# A minibinder for a DUF2190 domain-containing protein from Mycobacteriales

Target, the DUF2190 domain-containing protein: MSNPTFVQGPVTCKVNAEKIEKYRLVKLTSDGIEYAGADAPVFGAVTEAGAKPVEREPGDLRVGLPDVLAVHTAPSVVPVACDAPESVKAGAPVYAAAEGKVSNDGSVVVGVALRDGAEGDATVRVRLLAPVAK

Starting binder, 91 residues: SSKLRNRISTLISELRKAAREGSPEAQQEADKLIDEIIDLIVELAPSPKERERVKSYTRAIVRQLLSAGEGELIIYFLEWLAKKLAAKHHH

A model of the two together, with the target as the first chain:
């Protein structure tokens, strides 16, 4: 009997950006993950903040953000940053937006909202999908 | 048309009932209802080209939601889509 060859769950990736905020969609490049833009070559979403590595001198005690993050891929459920969460309805598609955010309007679907968004929310809860052109 | 929207609403109600039952027979009925609902929703689009586009992306979204086991979310999505397309062409 052979074991499954798939790994379920998040994929660990190097960060290739000065900063990635938590709850953002990312693309994967040969140098690591960066924010996915509105054109949405979306690889997945991060739930923690990260930054690419900085060179440190001996005795440098500054604590940086992690340079490796877990990336949650479709069909995972993740919270994703949204500037107008009150415009998002349960069951409605959400679209790729700038800086790895989602919007209630756009051209590339990246997921479907599981709940109505509310004013003051930082994120909306999204069932991630492989991107679908509208 | 209001008749088309009413028929879509009726079939969504039947889909919701089938989804609650959860038996293998109910799942087969749900799959057929989903296909039928998509075909009717597509008729709300204003042109043959737009109908083809709507059908394509709707089926792509629904296929992924089915694979993820999101029966209730499919119902919410189809309701949202029918409402969106009806509003677009009757204001």
């Amino acid at each position: 009997m052979s074991n499954p060859t798939f790994v379920q769950g998040p994929v660990t990736c190097k960060v290739n950006a000065e900063k990635i905020e938590k709850y953002r969609l990312v693309k994967l490049t040969s140098d690591g993950i960066e924010y996915a833009g509105a054109d949405a070559p979306v690889f997945g979403a991060v739930t923690e903040a990260g930054a690419k590595p900085v060179e440190r001198e001996p005795g440098d005690l500054r604590v940086g953000l992690p340079d490796v993050l877990a990336v949650h891929t479709a069909p995972s459920v993740v919270p994703v940053a949204c500037d107008a969460p009150e415009s998002v309805k349960a069951g409605a598609p959400v679209y790729a937006a700038a800086e790895g955010k989602v919007s209630n309007d756009g051209s590339v679907v990246v997921g479907v909202a599981l709940r109505d968004g509310a004013e003051g929310d930082a994120t909306v809860r999204v069932r991630l999908l492989a991107p679908v052109a509208k | 048309s209001s008749k088309l929207r009413n028929r879509i609403s009726t079939l969504i109600s039947e889909l919701r009932k089938a989804a609650r039952e959860g038996s293998p027979e109910a799942q087969q009925e749900a799959d057929k209802l989903i296909d039928e609902i998509i075909d009717l929703i597509v008729e709300l689009a204003p042109s043959p080209k737009e109908r083809e586009r709507v059908k394509s992306y709707t089926r792509a979204i629904v296929r992924q939601l089915l694979s993820a086991g999101e029966g209730e979310l499919i119902i919410y999505f189809l309701e949202w889509l029918a409402k969106k397309l009806a509003a677009k062409h009757h204001h």

The site combined a largely nonpolar strand surface on the target (Ala92, Pro93, Val109, Val112) with neighboring loop residues (Ala90, Leu114, Leu129, Ala130, Val132). Two positively charged target residues, Arg127 and Lys134, also lay within it. The starting binder met this surface with helix 3, helix 4 and the loop between them.

All structures and outcomes here came from computational predictions evaluated at the interface, and none was measured. At each step, a script made swaps in the best binder so far, called the incumbent, and the variant was compared with it.

## Step 1

p.Arg53Glu + p.Tyr57Val + p.Glu70Asp ranked far better than the starting design and became the incumbent.

In helix 3, Arg53 had rested against target Lys134, whereas Glu53 made no lasting contact. Val57 kept the tyrosine's contact with Lys134 and added target Val132. In the loop, Asp70 preserved the salt bridge to target Arg127. Binder Ala68 also gained target Pro75, and binder Trp80 gained target Gly91. Removing a positive charge beside a lysine and fitting a compact side chain against Val132 may both have helped, but neither was tested alone.

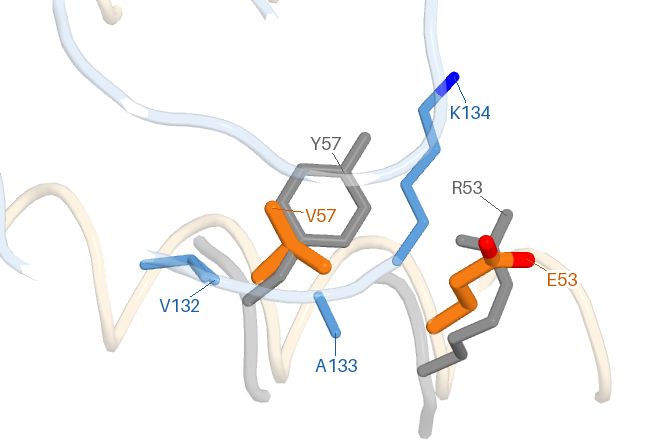
The p.Tyr57Val and p.Arg53Glu swaps near target Val132, Ala133 and Lys134, with old side chains gray, new ones orange and target residues blue. In every panel, a dashed line is a polar contact in that particular model; the discussion ignores those that don't recur across predictions.

## Step 2

p.Gln64Tyr + p.Asp70Lys + p.Phe77Tyr scored far below the incumbent.

The model could not place this variant with confidence. Binder Gln64 had packed against target Leu129 and Ala130 and hydrogen-bonded to the Ala130 backbone, an arrangement a rigid tyrosine might not reproduce. Lys70 put a positive charge where an acid had paired with target Arg127, and Tyr77 added a hydroxyl to the ring that had met target Pro93. Any of these could have contributed.

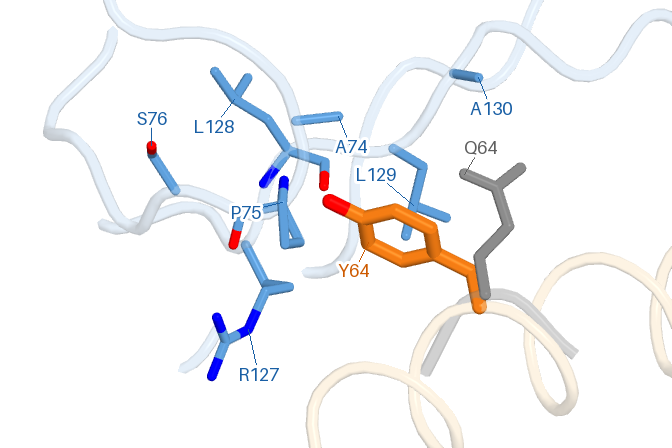
The p.Gln64Tyr swap, overlaid on the earlier design's pose, near target Pro75, Leu129 and Ala130.

## Step 3

Predicted affinity was far lower with p.Ala60Val + p.Gln64Phe.

Phe64 spread across target Ala74, Pro75, Leu128, Leu129 and Ala130, but the hydrogen bond was gone. Val60 only grazed target Val132, against which alanine had packed. Binder Val57, Ile61 and Ala68 also lost target Val132, Val109 and Pro75, respectively. The added bulk seems to have unseated helix 3, despite the ring's broader contact.

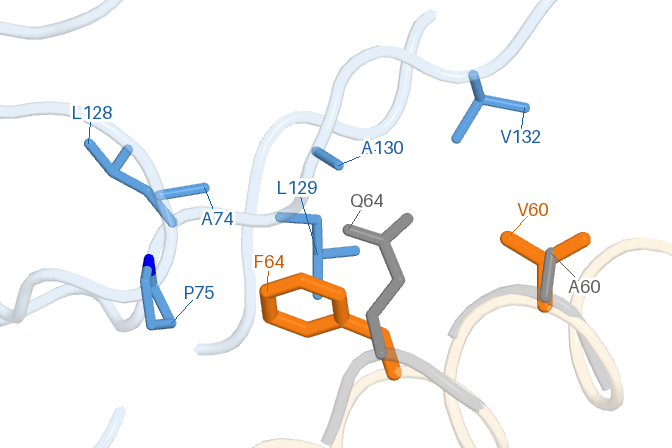
The p.Gln64Phe and p.Ala60Val swaps with target Pro75, Leu129, Ala130 and Val132.

## Step 4

p.Glu53Gln + p.Leu73Val was computed to be strongly unfavorable.

Binder position 53 stayed clear of the target, though it lost its charge. In helix 4, Leu73 had spanned target Val112, Leu114 and Arg127. The shorter valine missed Arg127, and binder Asp70 lost its packing against that arginine too. Reduced reach at position 73 was the more visible explanation.

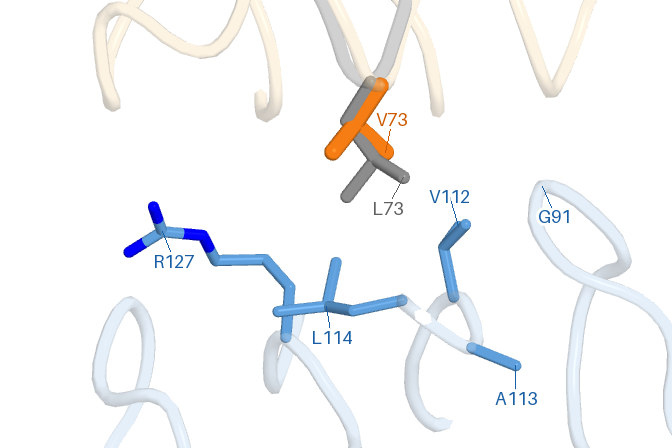
The p.Leu73Val swap among target Val112, Leu114 and Arg127.

## Step 5

The model rated p.Glu53Arg + p.Val57Tyr + p.Gln64Ala far less likely to bind.

No reliable binding mode emerged. The first two swaps restored the starting residues near target Lys134, while Ala64 removed the amide that had bonded to target Ala130. The starting design had docked with Arg53 and Tyr57 in place, which cast suspicion on the loss of Gln64 without isolating it.

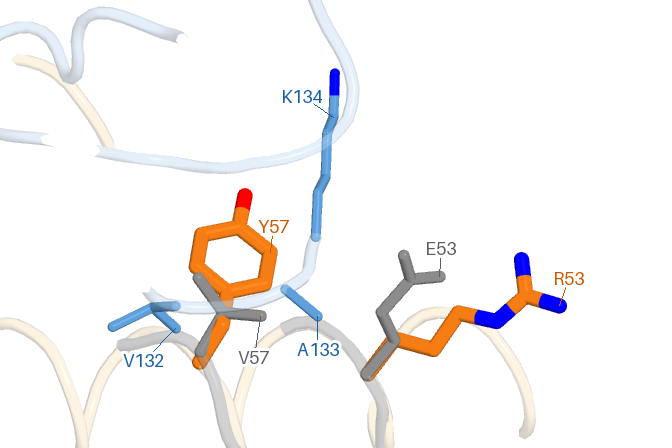
The p.Val57Tyr and p.Glu53Arg swaps beside target Val132, Ala133 and Lys134.

## Step 6

p.Asp70Tyr + p.Trp80Ser ranked far worse than the incumbent.

The variant's position on the target was uncertain. Tyr70 could not form a salt bridge with target Arg127. In helix 4, serine offered little to replace the broad tryptophan ring that had covered target Gly91, Ala92 and Pro93. The pair probably weakened two separate parts of the interface.

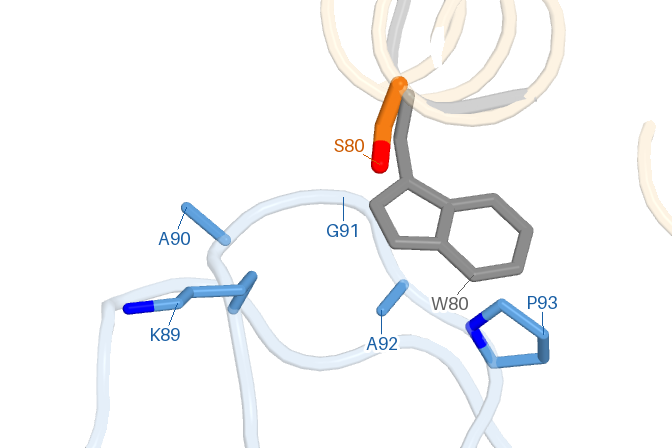
The p.Trp80Ser swap, superimposed on the earlier pose, by target Gly91, Ala92 and Pro93.

## Step 7

With p.Leu65Phe + p.Leu73Lys + p.Tyr76Phe, the binder scored far below the incumbent.

There was no dependable complex to inspect. Binder Leu65 had only brushed target Val112, Arg127 and Leu129, and Tyr76 had skimmed target Gly91. Leu73 had been more closely packed. A lysine there would bring positive charge next to target Val112, Leu114 and Arg127, plausibly the poorest match of the three.

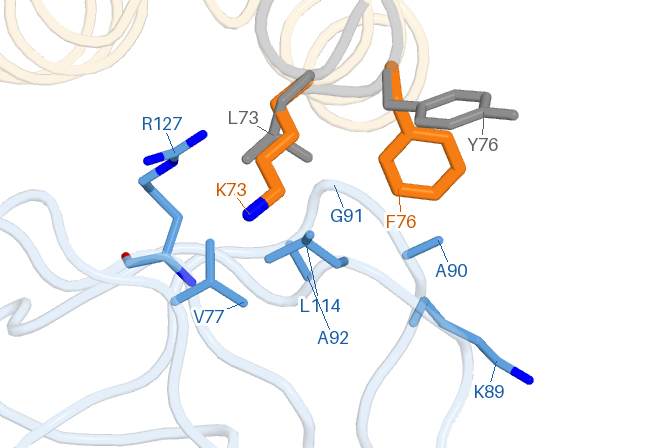
The p.Leu73Lys and p.Tyr76Phe swaps, set on the earlier pose, near target Gly91, Leu114 and Arg127.

## Step 8

p.Leu73Ile + p.Tyr76Phe gave a far lower predicted affinity.

Ile73 held on to target Leu114 but lost Val112 and Arg127. Phe76 settled against target Ala90, and binder Phe77 gained target Gly91. However, binder Ile61, Ala68 and Asp70 lost their packing on target Val109, Pro75 and Arg127, respectively. Isoleucine matches leucine in size but branches closer to the backbone, so shape may have mattered as much as hydrophobicity.

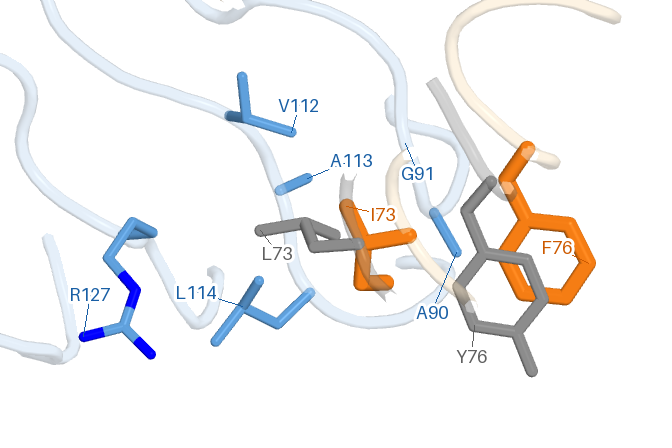
The p.Leu73Ile and p.Tyr76Phe swaps with target Ala90, Val112, Leu114 and Arg127.

## Step 9

p.Val57Tyr + p.Ile61Thr + p.Trp80Arg was far less likely to bind, by the model.

The prediction did not settle on a pose. Tyr57 replaced the valine that had met target Val132 and Lys134. Thr61 was smaller and more polar than the isoleucine that had rested on target Val109 and Leu129, and Arg80 brought charge to the target's Gly91–Pro93 stretch. Loss of nonpolar packing was a reasonable explanation.

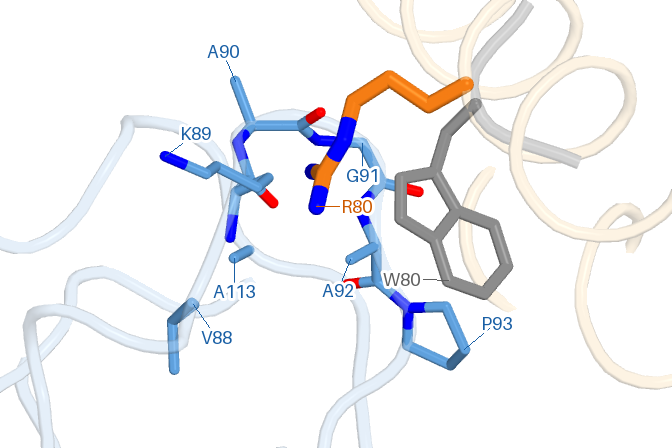
The p.Trp80Arg swap, placed on the earlier pose, near target Gly91, Ala92 and Pro93.

## Step 10

The pair p.Leu65Tyr + p.Phe77Ser was computed to be highly unfavorable.

No trustworthy placement was found. Tyrosine may have been too bulky or polar for binder position 65, where leucine had lightly touched target Val112, Arg127 and Leu129. Ser77 meanwhile removed the ring that had lain against target Pro93, and aromatic rings are common packing partners for proline.

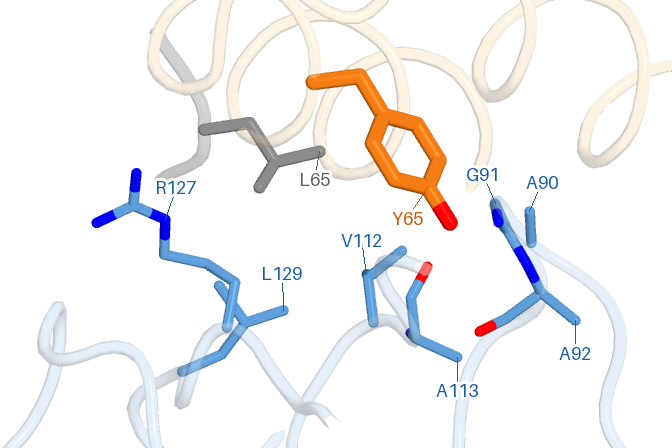
The p.Leu65Tyr swap, overlaid on the earlier pose, by target Val112, Arg127 and Leu129.

## Step 11

p.Ala60Ile + p.Ala68Lys + p.Leu73Tyr ranked far worse.

Its docking was uncertain, and every swap had enlarged a side chain already in contact. Binder Ala60 had met target Val132, Ala68 had met target Pro75 and Arg127, and Leu73 had met target Val112, Leu114 and Arg127. Crowding was plausible, as was repulsion between the new Lys68 and that arginine.

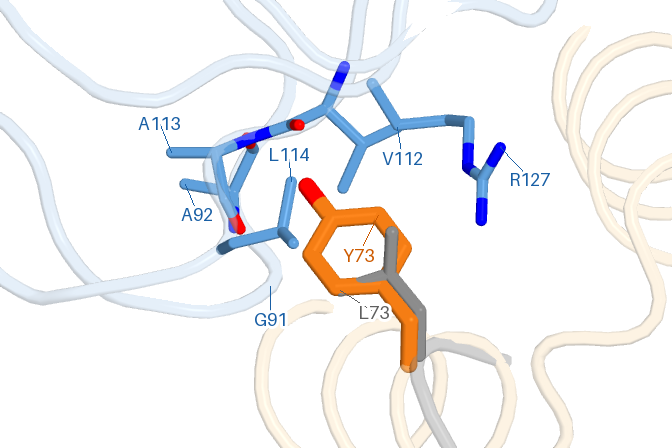
The p.Leu73Tyr swap, superimposed on the earlier pose, among target Val112, Leu114 and Arg127.

## Step 12

Predicted affinity fell sharply for p.Ala68Trp + p.Leu73Trp + p.Trp80Ile.

The model offered no convincing pose. Two large rings replaced the binder's alanine and leucine around target Arg127, where they may not have fitted. Ile80 remained hydrophobic but lacked the flat face that had covered target Gly91, Ala92 and Pro93.

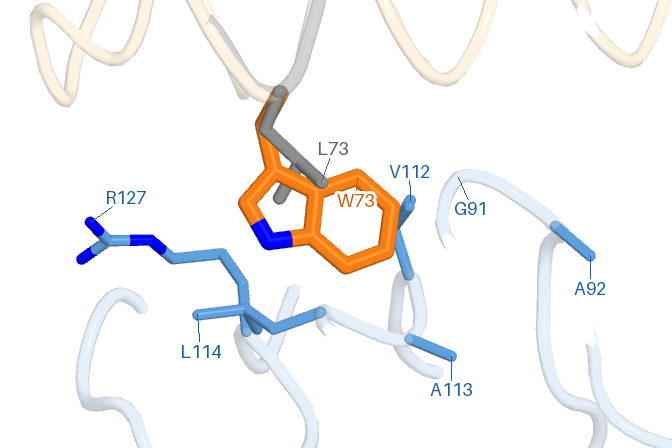
The p.Leu73Trp swap, set on the earlier pose, near target Val112, Leu114 and Arg127.

## Step 13

p.Glu53Leu + p.Gln64Met scored far below the incumbent.

The binder could not be positioned reliably. Its Glu53 had made no stable target contact, although losing that charge could still have mattered. Methionine resembles glutamine in length but lacks its amide, so losing the hydrogen bond to target Ala130 was a likely contributor.

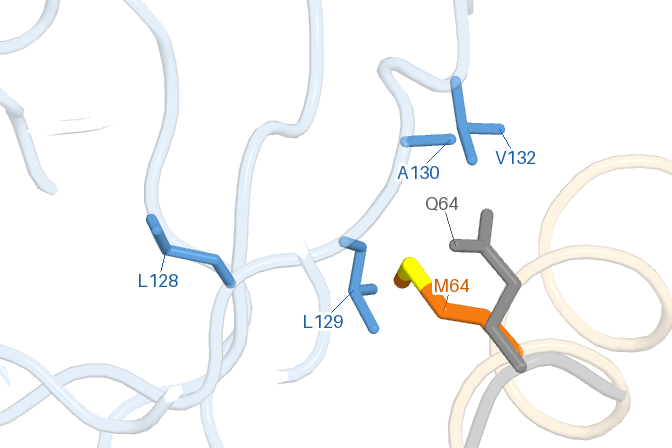
The p.Gln64Met swap, placed on the earlier pose, beside target Leu129, Ala130 and Val132.

## Step 14

p.Gln27Met + p.Ser56Arg ranked better and became the new incumbent.

Binder position 27, in helix 2, had no persistent target contact before or after. Ser56 in helix 3 had none either, but the longer arginine formed a hydrogen bond to the backbone of target Ala133. That bond was the likeliest source of the gain, although an indirect effect of Met27 could not be excluded.

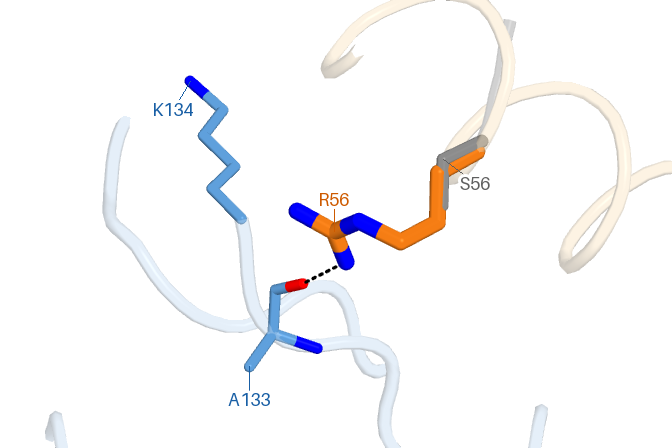
The p.Ser56Arg swap near target Ala133 and Lys134.

## Step 15

p.Ala18Leu + p.Tyr76Ala scored about level with the incumbent and was not carried forward.

Binder position 18, in helix 1, stayed out of contact. In this incumbent, Tyr76 had packed against target Ala90, whereas alanine only grazed Ala90 and Gly91. Binder Leu65 gained packing on target Arg127. The tyrosine ring appeared to contribute little, or its loss was offset.

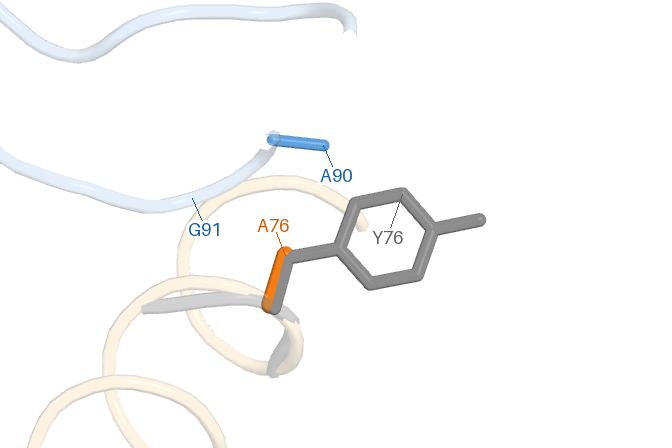
The p.Tyr76Ala swap beside target Ala90 and Gly91.

## Step 16

By the model, p.Ala60Ser + p.Leu73Phe was far less likely to bind.

Ser60 still met target Val132, but Phe73 kept only target Leu114, losing Val112 and Arg127. Binder Leu65 picked up Val112, while binder Val57, Ala68 and Trp80 lost target Lys134, Pro75 and Gly91, respectively. A poorly fitting ring may have shifted both helices, and serine's polarity beside Val132 may have added to the cost.

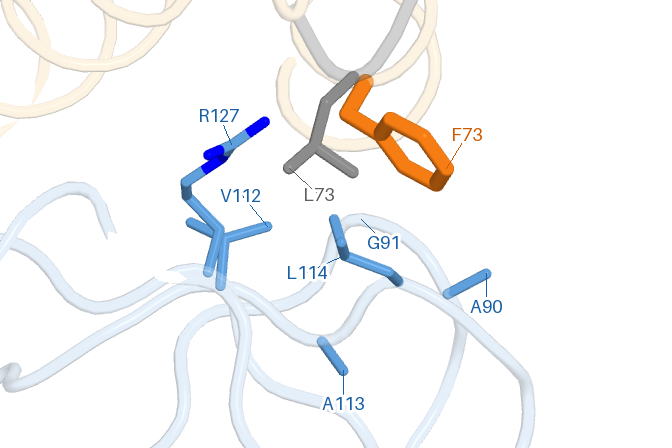
The p.Leu73Phe swap with target Val112, Leu114 and Arg127.

## Step 17

p.Arg56Ser + p.Asp70Glu + p.Tyr76Leu ranked worse than the incumbent.

Ser56 gave up the hydrogen bond to target Ala133. Glu70 kept the salt bridge to target Arg127, and Leu76 still packed against target Ala90. Binder Leu65 gained target Val112, while binder Trp80 lost target Gly91. Since Met27 was still present, the decline supported a role for Arg56, though the accompanying swaps prevented a clean test.

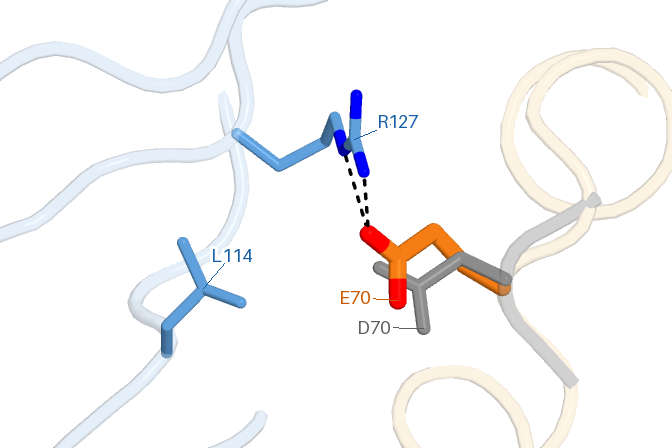
The p.Asp70Glu swap near target Leu114 and Arg127.

## Step 18

Predicted affinity was essentially unchanged by p.Asp35Asn + p.Tyr76Ala, and the incumbent stayed.

Binder position 35, in helix 2, made no regular target contact as either residue. Ala76 again traded packing on target Ala90 for a light touch on Ala90 and Gly91. A similar result with a different partner swap strengthened the inference that the ring was dispensable.

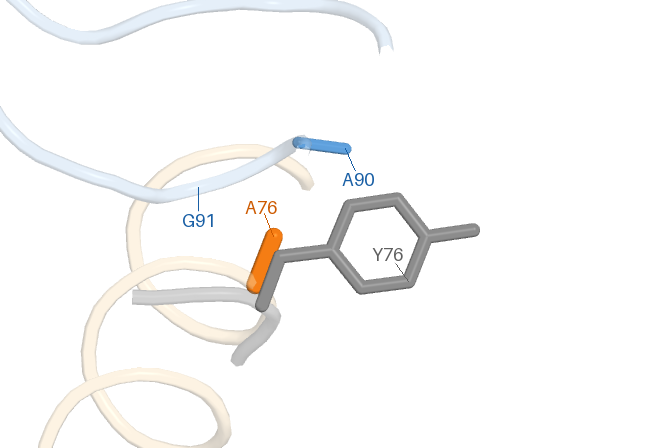
The p.Tyr76Ala swap next to target Ala90 and Gly91.

## The resulting design

The best design overall came from step 14: SSKLRNRISTLISELRKAAREGSPEAMQEADKLIDEIIDLIVELAPSPKEREEVKRVTRAIVRQLLSAGDGELIIYFLEWLAKKLAAKHHH

It carried p.Gln27Met + p.Arg53Glu + p.Ser56Arg + p.Tyr57Val + p.Glu70Asp. It ranked far better than the start, and its interface was predicted with confidence.

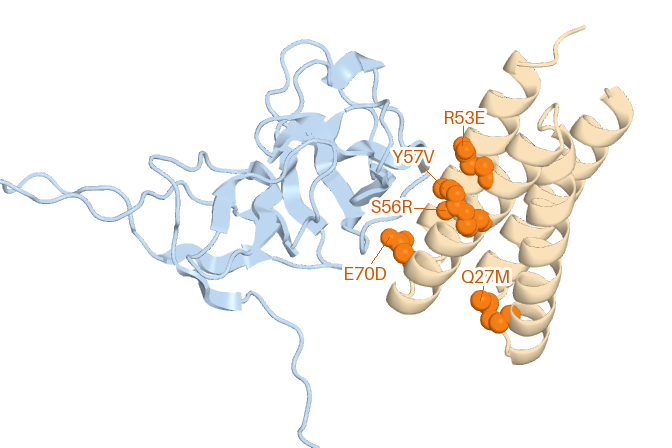
The whole final complex, with the target pale blue, the binder pale orange and side chains that differ from the start shown as orange spheres.

## What the predictions favored

Because swaps always came in groups, preferences at single positions remained inferences.

The predictions favored closely fitted nonpolar side chains. In binder helix 3, these were Val57 and Ala60 against target Val132, Ile61 against target Val109 and Leu129, and a small Ala68 against target Pro75 and Arg127. In helix 4, Leu73 spanned target Val112, Leu114 and Arg127, and every variant replacing it ranked far worse. Aromatic Phe77 met target Pro93, while Trp80 covered target Gly91, Ala92 and Pro93.

Polar groups were favored where they had a specific partner. The amide of binder Gln64 bonded to the target backbone at Ala130, and Arg56 reached it at Ala133. An acid at binder position 70 paired with target Arg127, with aspartate in the best design. Binder position 76 tolerated alanine.

The predictions argued against extra bulk at binder positions 60, 65 and 68, against reshaping Leu73 even conservatively, and against losing the amide at 64 or the rings at 77 and 80. They also disfavored lysine at binder positions 68, 70 and 73, next to target Arg127.